# An antibody Fv against a Rathayibacter helical bundle

The target is a three-helix bundle dimerization domain-containing protein from an unclassified Rathayibacter.

Target sequence: MPDDVNLDQIVSEVSARLRTRFPDRPAAEVESAVQAELDALAGRPVQDYLSVLTERAAKSRLKKSHPDA

Starting Fv, numbered sequentially along each chain: VH: EVKLLESGGGLVQPGGSLKLSCAASGFLFHLHDMNWVRQAPGKGLEWIGEIKGDGSTINYTPSLKDKFIISRDNAKNTLYLQMIKVRSEDTALYYCVRSRGFLKIFLSWGQGTLVTVSA VL: QAVVTQESALTTSPGETVTLTCRSSTGAVTTSHYANWVQEKPDHLFTGLIGGTSNRIPGVPARFSGSLIGDKAALTITGAQTEDEAIYFCALWYNNYWVFGGGTKLTVL

Modelled complex:
């Protein structure tokens, strides 16, 4: 698995970008979604493009969870 | 560099209380689930419980549920374990353990703090 | 209440491959148990090795690997070294709590 300090950095950077796209969501909710998708990807054998793939997956997750939260 | 430093251990009488702390640095504390694990003298490891990074959920080993309260202060990068009405069987080294959320991996262990329960 | 069982002791020699196992009382160990392996060296020095069945923690030597073998989780040390003499614990996740095994004392002669 990748260095977990690098994973923290990816969460921070991706969350900052997604907060501008989802301004009505609490910052902690955006960060939690990014964390969840990064952790799912980081457990896989192929580690390339983690930041891009995490952002894509977290965006999709946030769109699907938009209803009453 | 990741550091976990437990403190607050010591001698306590049966029926007393004690609050342990774990100071964390070198990582984004709020992104990590934190755990308490103990080891009694000459014994194996026993998981006490976890608290999620954002503090939203706390889980305990079922048989230990009413003996401990886990909490965290993300502003101070500190994990806590409140011990309630301690008994002699609670004598152990108590470890702070960092894990990463959905991966469920025990990444880093502290050195432990010793709690001795003696009449 | 789940019980996690490990070999009490195993002996190996430098250069040999050794496999430690981790059995659940509830049935077969699956990826949903997220097996973890932790090494204890004197005095009470704990180092994580593997988590989520097979994910090697950064800095852990490549000779350590995790897998599922039959109904058990397994830690394999390929080419054991004298410094691998230690106690090895596994832990299994049961939806909302962890259970540690009793530990395996590995002797490297």
């Amino acid at each position: 698995m990748p260095d977990d300090v690098n994973l923290d950095q990816i969460v921070s950077e991706v969350s900052a970008r997604l907060r501008t796209r989802f301004p009505d969501r609490p910052a902690a909710e955006v960060e939690s979604a990014v964390q969840a998708e990064l952790d799912a990807l980081a457990g896989r054998p192929v580690q390339d493009y983690l930041s891009v793939l995490t952002e894509r997956a977290a965006k999709s997750r946030l769109k699907k969870s938009h209803p009453d939260a | 560099e990741v550091k976990l430093l437990e403190s607050g251990g010591g001698l306590v009488q049966p029926g007393g209380s004690l609050k342990l702390s774990c100071a964390a640095s070198g990582f984004l504390f709020h992104l990590h689930d934190m755990n308490w694990v103990r080891q009694a003298p000459g014994k194996g490891l026993e998981w006490i419980g976890e608290i999620k990074g954002d503090g939203s959920t706390i889980n305990y080993t079922p048989s230990l549920k009413d003996k401990f309260i886990i909490s965290r202060d993300n502003a101070k990068n500190t994990l806590y374990l409140q011990m309630i009405k301690v008994r002699s069987e609670d004598t152990a080294l108590y470890y702070c353990v960092r894990s990463r959320g959905f991966l469920k991996i025990f990444l880093s262990w502290g050195q432990g703090t010793l709690v001795t329960v003696s009449a | 209440q789940a019980v996690v069982t490990q070999e009490s002791a195993l002996t190996t020699s430098p250069g040999e491959t050794v496999t430690l196992t981790c059995r659940s009382s509830t049935g077969a160990v699956t990826t949903s148990h997220y097996a973890n392996w932790v090494q204890e060296k004197p005095d009470h020095l704990f180092t994580g090795l593997i988590g989520g069945t097979s994910n090697r923690i950064p800095g852990v030597p490549a000779r350590f690997s995790g897998s599922l073998i039959g109904d058990k989780a397994a830690l394999t040390i390929t080419g054991a070294q004298t410094e691998d003499e230690a106690i090895y614990f596994c832990a299994l996740w049961y939806n909302n709590y962890w259970v540690f095994g009793g530990g395996t004392k590995l002797t490297v002669l």

Every structure and binding effect here is a computational prediction, not a laboratory measurement.

## The heavy-chain loops and the target's aspartates

With heavy-chain R100W and light-chain P58S, predicted binding drops. In the starting design, Arg100 of CDR-H3 forms salt bridges with target Asp8 and Asp39, while Pro58 of CDR-L2 rests against target Met1. The variant cannot be placed reliably, but tryptophan has no positive charge to offer those aspartates, a plausible cost.

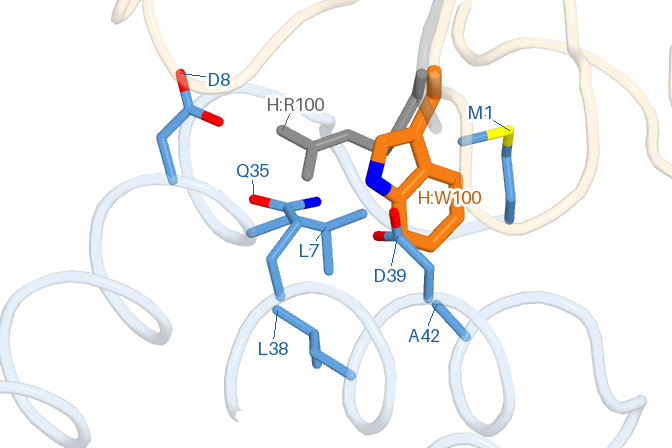
Heavy-chain R100W overlaid on the earlier pose near target Asp8 and Asp39, with the old side chain gray, the new one orange and target residues blue. In every panel, a dashed line is a polar contact in that particular model; the discussion ignores those that don't recur across predictions.

In the variant combining heavy-chain R100H and F102V with light-chain P58Y, the modelled hold on the target is weaker. Its contacts are uncertain. Histidine is shorter than arginine and mostly neutral, and valine may not reach target Ala36 and Asp39 as heavy-chain Phe102 does.

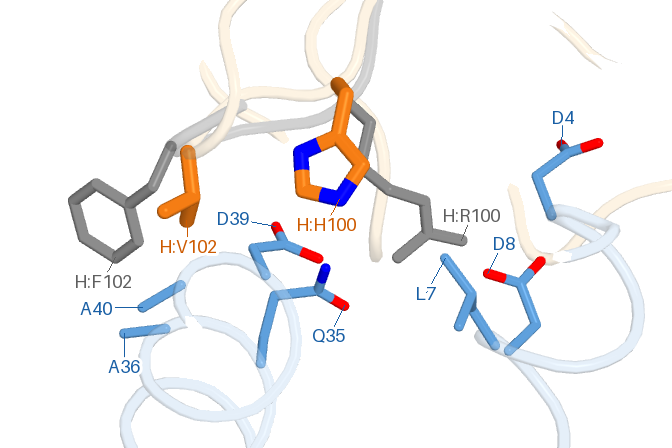
Heavy-chain R100H and F102V overlaid on the earlier pose near target Asp8, Ala36 and Asp39.

Should heavy-chain L28Y and H32Y be made, recognition is expected to deteriorate. In CDR-H1, Leu28 lies against target Asp8 and hydrogen-bonds to it through the backbone, while His32 grazes target Asp4 and Asp8. Two tyrosines may crowd this spot, though no dependable structure shows it. The starting design remains the incumbent.

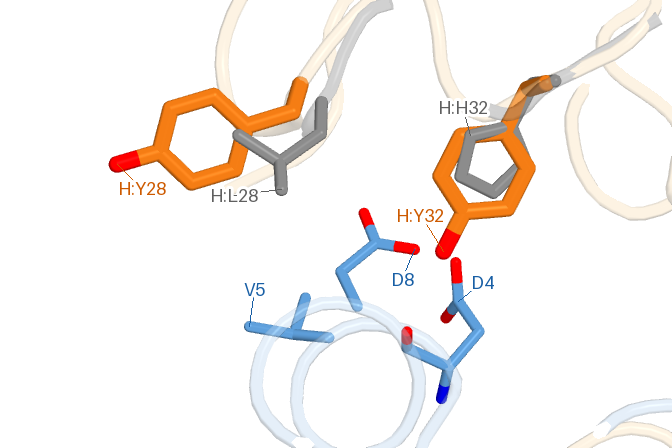
Heavy-chain L28Y and H32Y overlaid on the earlier pose beside target Asp4, Val5 and Asp8.

## CDR-L2 and the edges of the interface

Tighter binding is computed for light-chain N55L with P58S, making this variant the incumbent. Light-chain Leu55 settles against target Gly43, which asparagine only brushes, while light-chain Ser58 trades proline's packing on target Met1 for glancing contacts with the target's first three residues. Glycine leaves its backbone exposed, and leucine may cover that surface well.

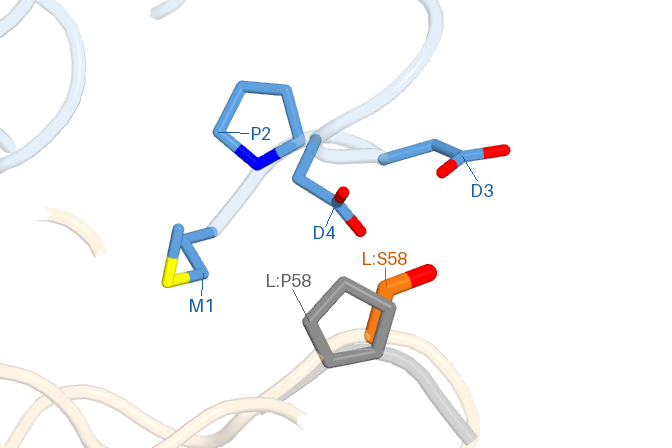
Light-chain P58S beside target Met1, Pro2, Asp3 and Asp4.

Given heavy-chain F102Q and L107N plus light-chain S58P, predicted binding falls. In the incumbent, heavy-chain Phe102 leans on target Ala36 and Asp39, and heavy-chain Leu107 on target Asp4. Polar replacements may give up that packing, but with no trustworthy pose and the proline returning too, the cause stays open.

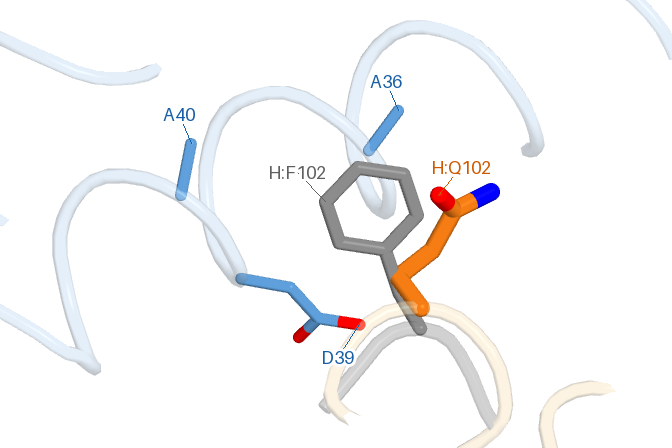
Heavy-chain F102Q near target Ala36, Asp39 and Ala40.

In the heavy-chain L28I, H30R and F102G variant, the predicted hold is stronger, and all three substitutions are kept. Where heavy-chain His30 offers target Glu31 a hydrogen bond, arginine supplies packing and a salt bridge, a plausible gain on an acidic surface. Isoleucine preserves the contacts with target Asp8, and glycine sheds the phenylalanine's packing, so that ring appears dispensable here. No single substitution can take the credit.

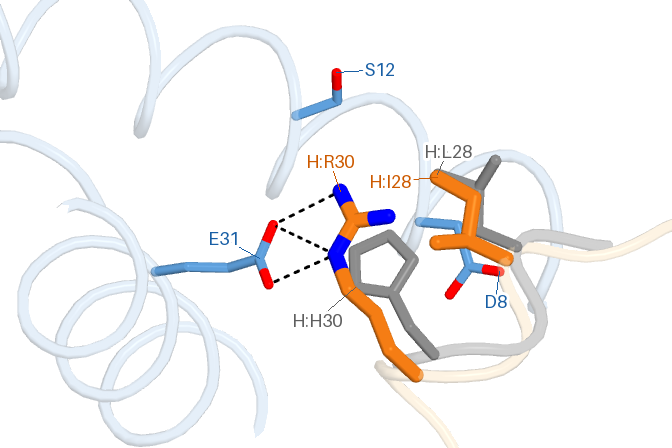
Heavy-chain L28I and H30R with target Asp8, Ser12 and Glu31.

Make heavy-chain I105V alone, and recognition is predicted to improve, giving a new incumbent. Both side chains sit against target Met1, so the contacts do not explain the gain. Valine, one carbon smaller, may simply fit more comfortably.

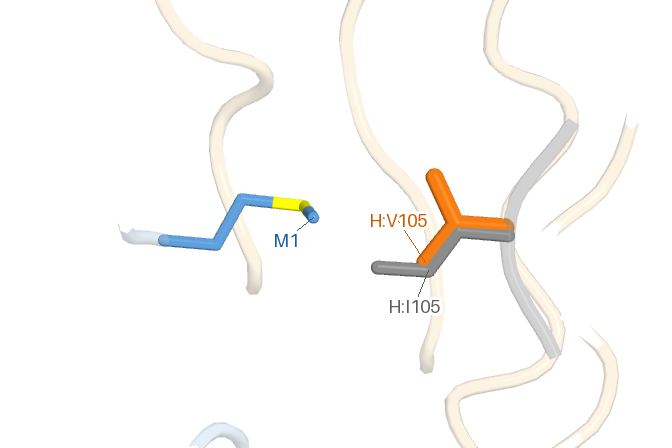
Heavy-chain I105V beside target Met1.

## Around CDR-H3 and the target's N-terminus

Much weaker binding is computed for heavy-chain R100K with light-chain R56I. The incumbent's heavy-chain Arg100 bridges target Asp4, Asp8 and Asp39 and lies against target Leu7; lysine retains only the Asp8 salt bridge. Heavy-chain Leu31 also loses target Gln35, while light-chain Ile56 preserves a backbone hydrogen bond with target Met1. Charge alone seems insufficient, perhaps because arginine's broad guanidinium group can serve more partners than lysine's amine.

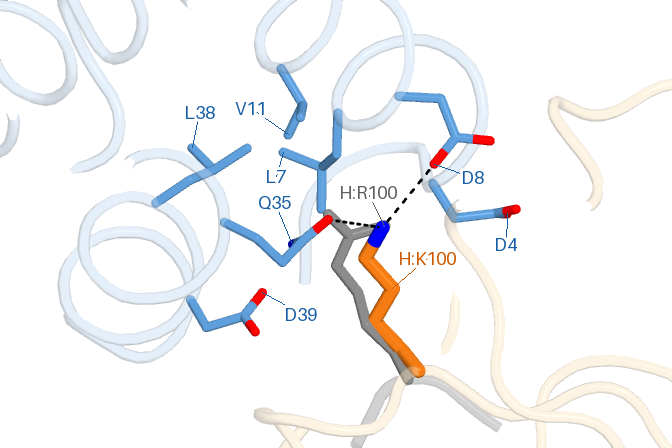
Heavy-chain R100K among target Asp4, Leu7, Asp8 and Asp39.

With heavy-chain F27Y, R100I and G102E, predicted binding drops sharply. The original phenylalanine and glycine only skim target Asp8 and Asp39, respectively, and the variant has no reliable pose. Removing arginine's charge while adding a glutamate near target Asp39 could turn attraction into repulsion.

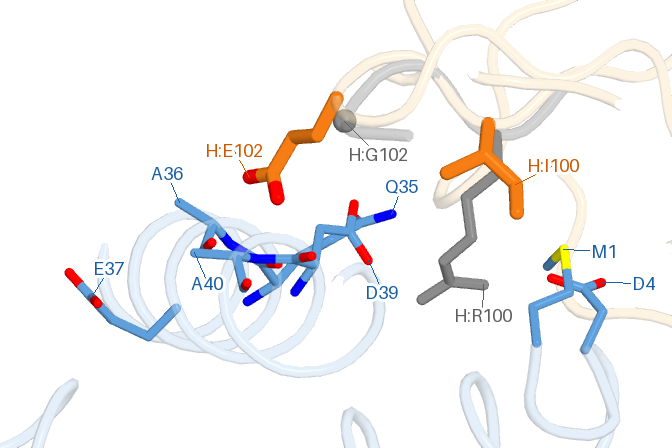
Heavy-chain R100I and G102E overlaid on the earlier pose near target Asp4, Glu37 and Asp39.

In the variant with heavy-chain V105I and L107V plus light-chain R56K, the modelled hold is far weaker. Both heavy-chain positions slip from packing against target Met1 to grazing it, and position 107 loses target Asp4. The lysine keeps the backbone bond to target Met1. At target Asp39, heavy-chain Gly102 gains a backbone hydrogen bond while heavy-chain Arg100 loses packing. A looser fit around the target's N-terminus probably contributes.

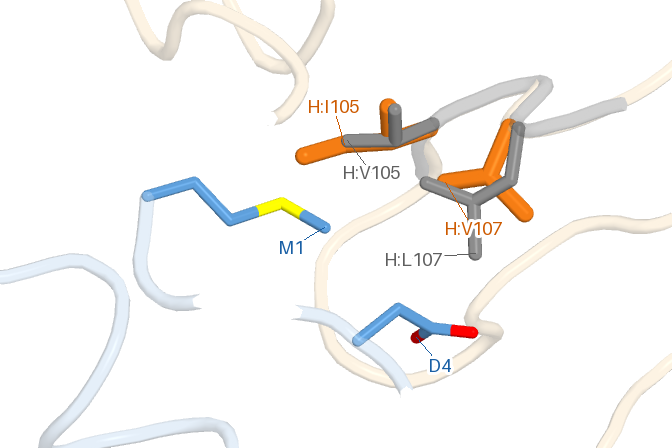
Heavy-chain L107V and V105I with target Met1 and Asp4.

Should heavy-chain L107F and light-chain R56L be made, predicted recognition worsens. Phenylalanine maintains leucine's contacts with target Met1 and Asp4, but that methionine loses both its backbone bond to light-chain position 56 and its packing with heavy-chain Val105. Since isoleucine and lysine at position 56 keep the bond, the larger ring may be nudging the methionine away, although either substitution could be responsible.

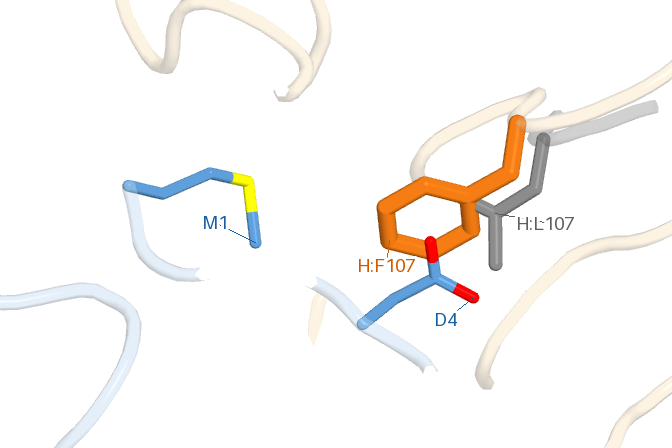
Heavy-chain L107F with target Met1 and Asp4.

Weaker binding is computed for the lone reversion, light-chain L55N. Leucine's packing on target Gly43 fades to a light touch, and heavy-chain Leu107 no longer rests on target Met1. This isolates a benefit of light-chain Leu55, probably because a nonpolar side chain fits this edge more snugly than an amide.

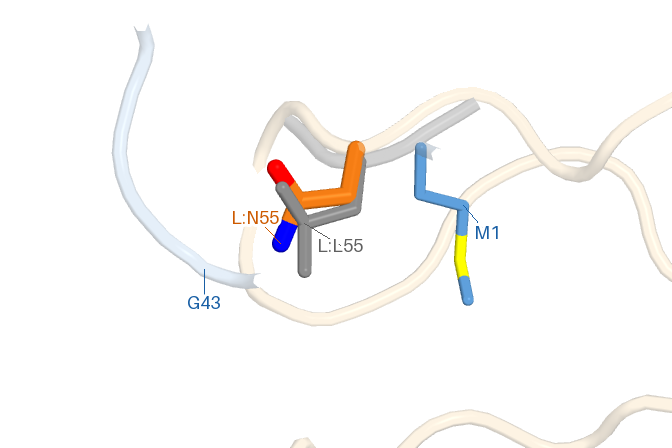
Light-chain L55N near target Met1 and Gly43.

## CDR-H1 and CDR-H3 along the target's helices

Given heavy-chain I28V and L103Y, predicted binding declines. Valine keeps the contacts with target Asp8. Whereas heavy-chain Leu103 covers target Asp39 and Ala42, tyrosine reaches target Met1, Pro2, Leu7 and Ala42 and hydrogen-bonds to target Gln47. Meanwhile, heavy-chain Leu31 loses target Gln35, and heavy-chain His32 its packing on target Asp8. New contacts in one loop need not improve the whole interface.

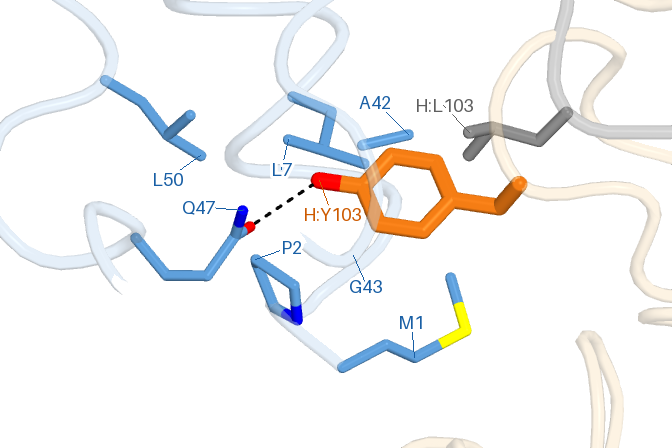
Heavy-chain L103Y among target Met1, Pro2, Leu7, Ala42 and Gln47.

In the heavy-chain R100Y and L107T variant, the predicted hold is much weaker. No clear arrangement emerges, but tyrosine cannot reproduce arginine's salt bridges, and threonine offers target Met1 less nonpolar surface than leucine does.

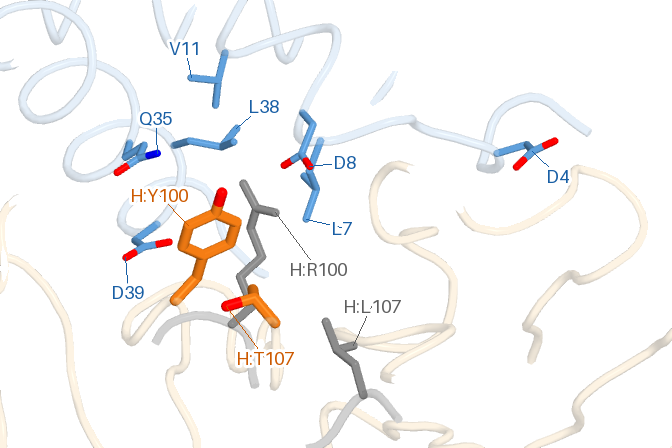
Heavy-chain R100Y and L107T near target Asp4, Leu7, Asp8 and Asp39.

Make heavy-chain L31R and L107H, and recognition is expected to deteriorate severely. The incumbent's heavy-chain Leu31 nestles among target Asp8, Val11, Glu31 and Gln35. The variant's geometry is unresolved, but arginine may fit that niche poorly despite the nearby acids, and histidine may be too polar beside target Met1.

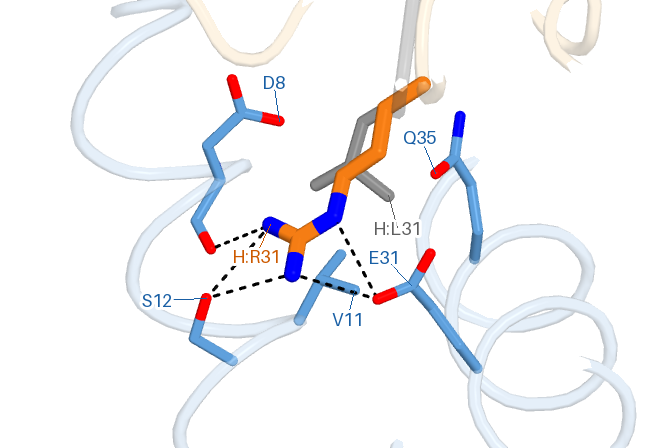
Heavy-chain L31R among target Asp8, Val11, Glu31 and Gln35.

Tighter binding is computed for heavy-chain R98N with L103W, and this variant becomes the incumbent. Asparagine gives up arginine's salt bridge to target Asp4 and finds no lasting contact. Tryptophan keeps leucine's partners, target Asp39 and Ala42, extends across target Met1, Pro2, Leu7 and Leu38, and hydrogen-bonds to that aspartate.

The neighbours adjust too. Heavy-chain His32 shifts from target Asp8 to Asp4, heavy-chain Arg100 gains a hydrogen bond to the backbone of target Asp4, and heavy-chain Leu31 loses its hydrogen bond to target Gln35. The broad indole ring plausibly outweighs the losses, though neither substitution is tested alone.

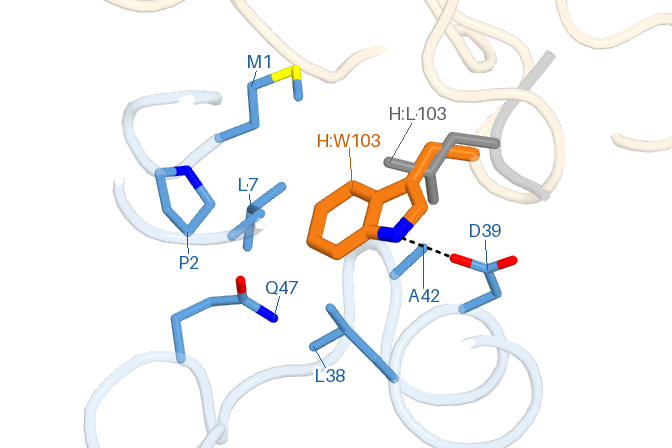
Heavy-chain L103W among target Met1, Pro2, Leu7, Leu38, Asp39 and Ala42.

With heavy-chain I28V alone, predicted binding drops, so isoleucine stays. Both residues touch target Asp8 and hydrogen-bond to it through the backbone, leaving the loss unexplained by contacts. The same substitution accompanies heavy-chain L103Y above, so that setback cannot simply be blamed on the tyrosine.

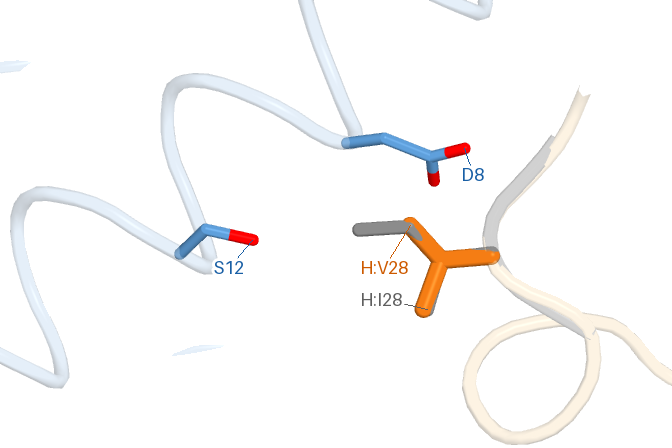
Heavy-chain I28V beside target Asp8 and Ser12.

## The whole interface

The best design carries heavy-chain L28I, H30R, R98N, F102G, L103W and I105V with light-chain N55L and P58S. It is predicted to bind far better than the start, with a confidently modelled interface.

Final Fv: VH: EVKLLESGGGLVQPGGSLKLSCAASGFIFRLHDMNWVRQAPGKGLEWIGEIKGDGSTINYTPSLKDKFIISRDNAKNTLYLQMIKVRSEDTALYYCVNSRGGWKVFLSWGQGTLVTVSA VL: QAVVTQESALTTSPGETVTLTCRSSTGAVTTSHYANWVQEKPDHLFTGLIGGTSLRISGVPARFSGSLIGDKAALTITGAQTEDEAIYFCALWYNNYWVFGGGTKLTVL

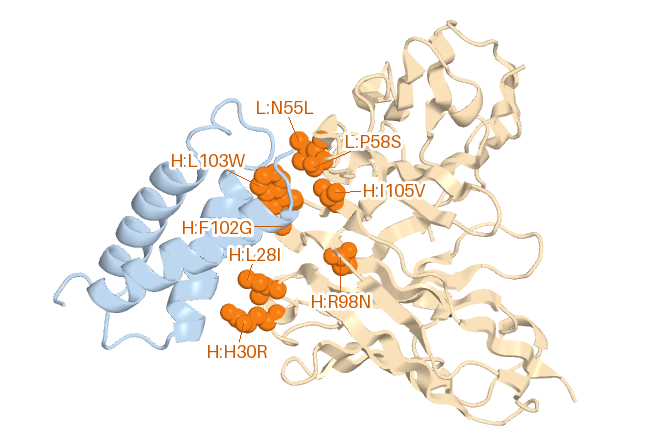
The final complex, with the target pale blue, the binder pale orange and side chains that differ from the start as orange spheres.

The predictions favor well-placed arginines against this target's acids: heavy-chain Arg100 at target Asp4 and Asp8, and heavy-chain Arg30 at target Glu31. Every variant replacing heavy-chain Arg100 fares worse, even with lysine, although each carries other substitutions too.

Around those charges, they favor nonpolar side chains of the right size. On the heavy chain, that means tryptophan at 103 across the patch around target Leu7 and Leu38, isoleucine at 28 on target Asp8, leucine at 31 on target Val11, and valine at 105 and leucine at 107 by the target's N-terminus. Light-chain Leu55 and the backbone of light-chain Arg56 both meet target Met1 in the final model.

The predictions argue most directly against valine at heavy-chain 28, isoleucine at heavy-chain 105 and asparagine at light-chain 55, each isolated by a single substitution. More tentatively, they discourage adding acid near target Asp39, replacing heavy-chain Leu31 or Leu107 with polar residues, and loosening the fit around target Met1.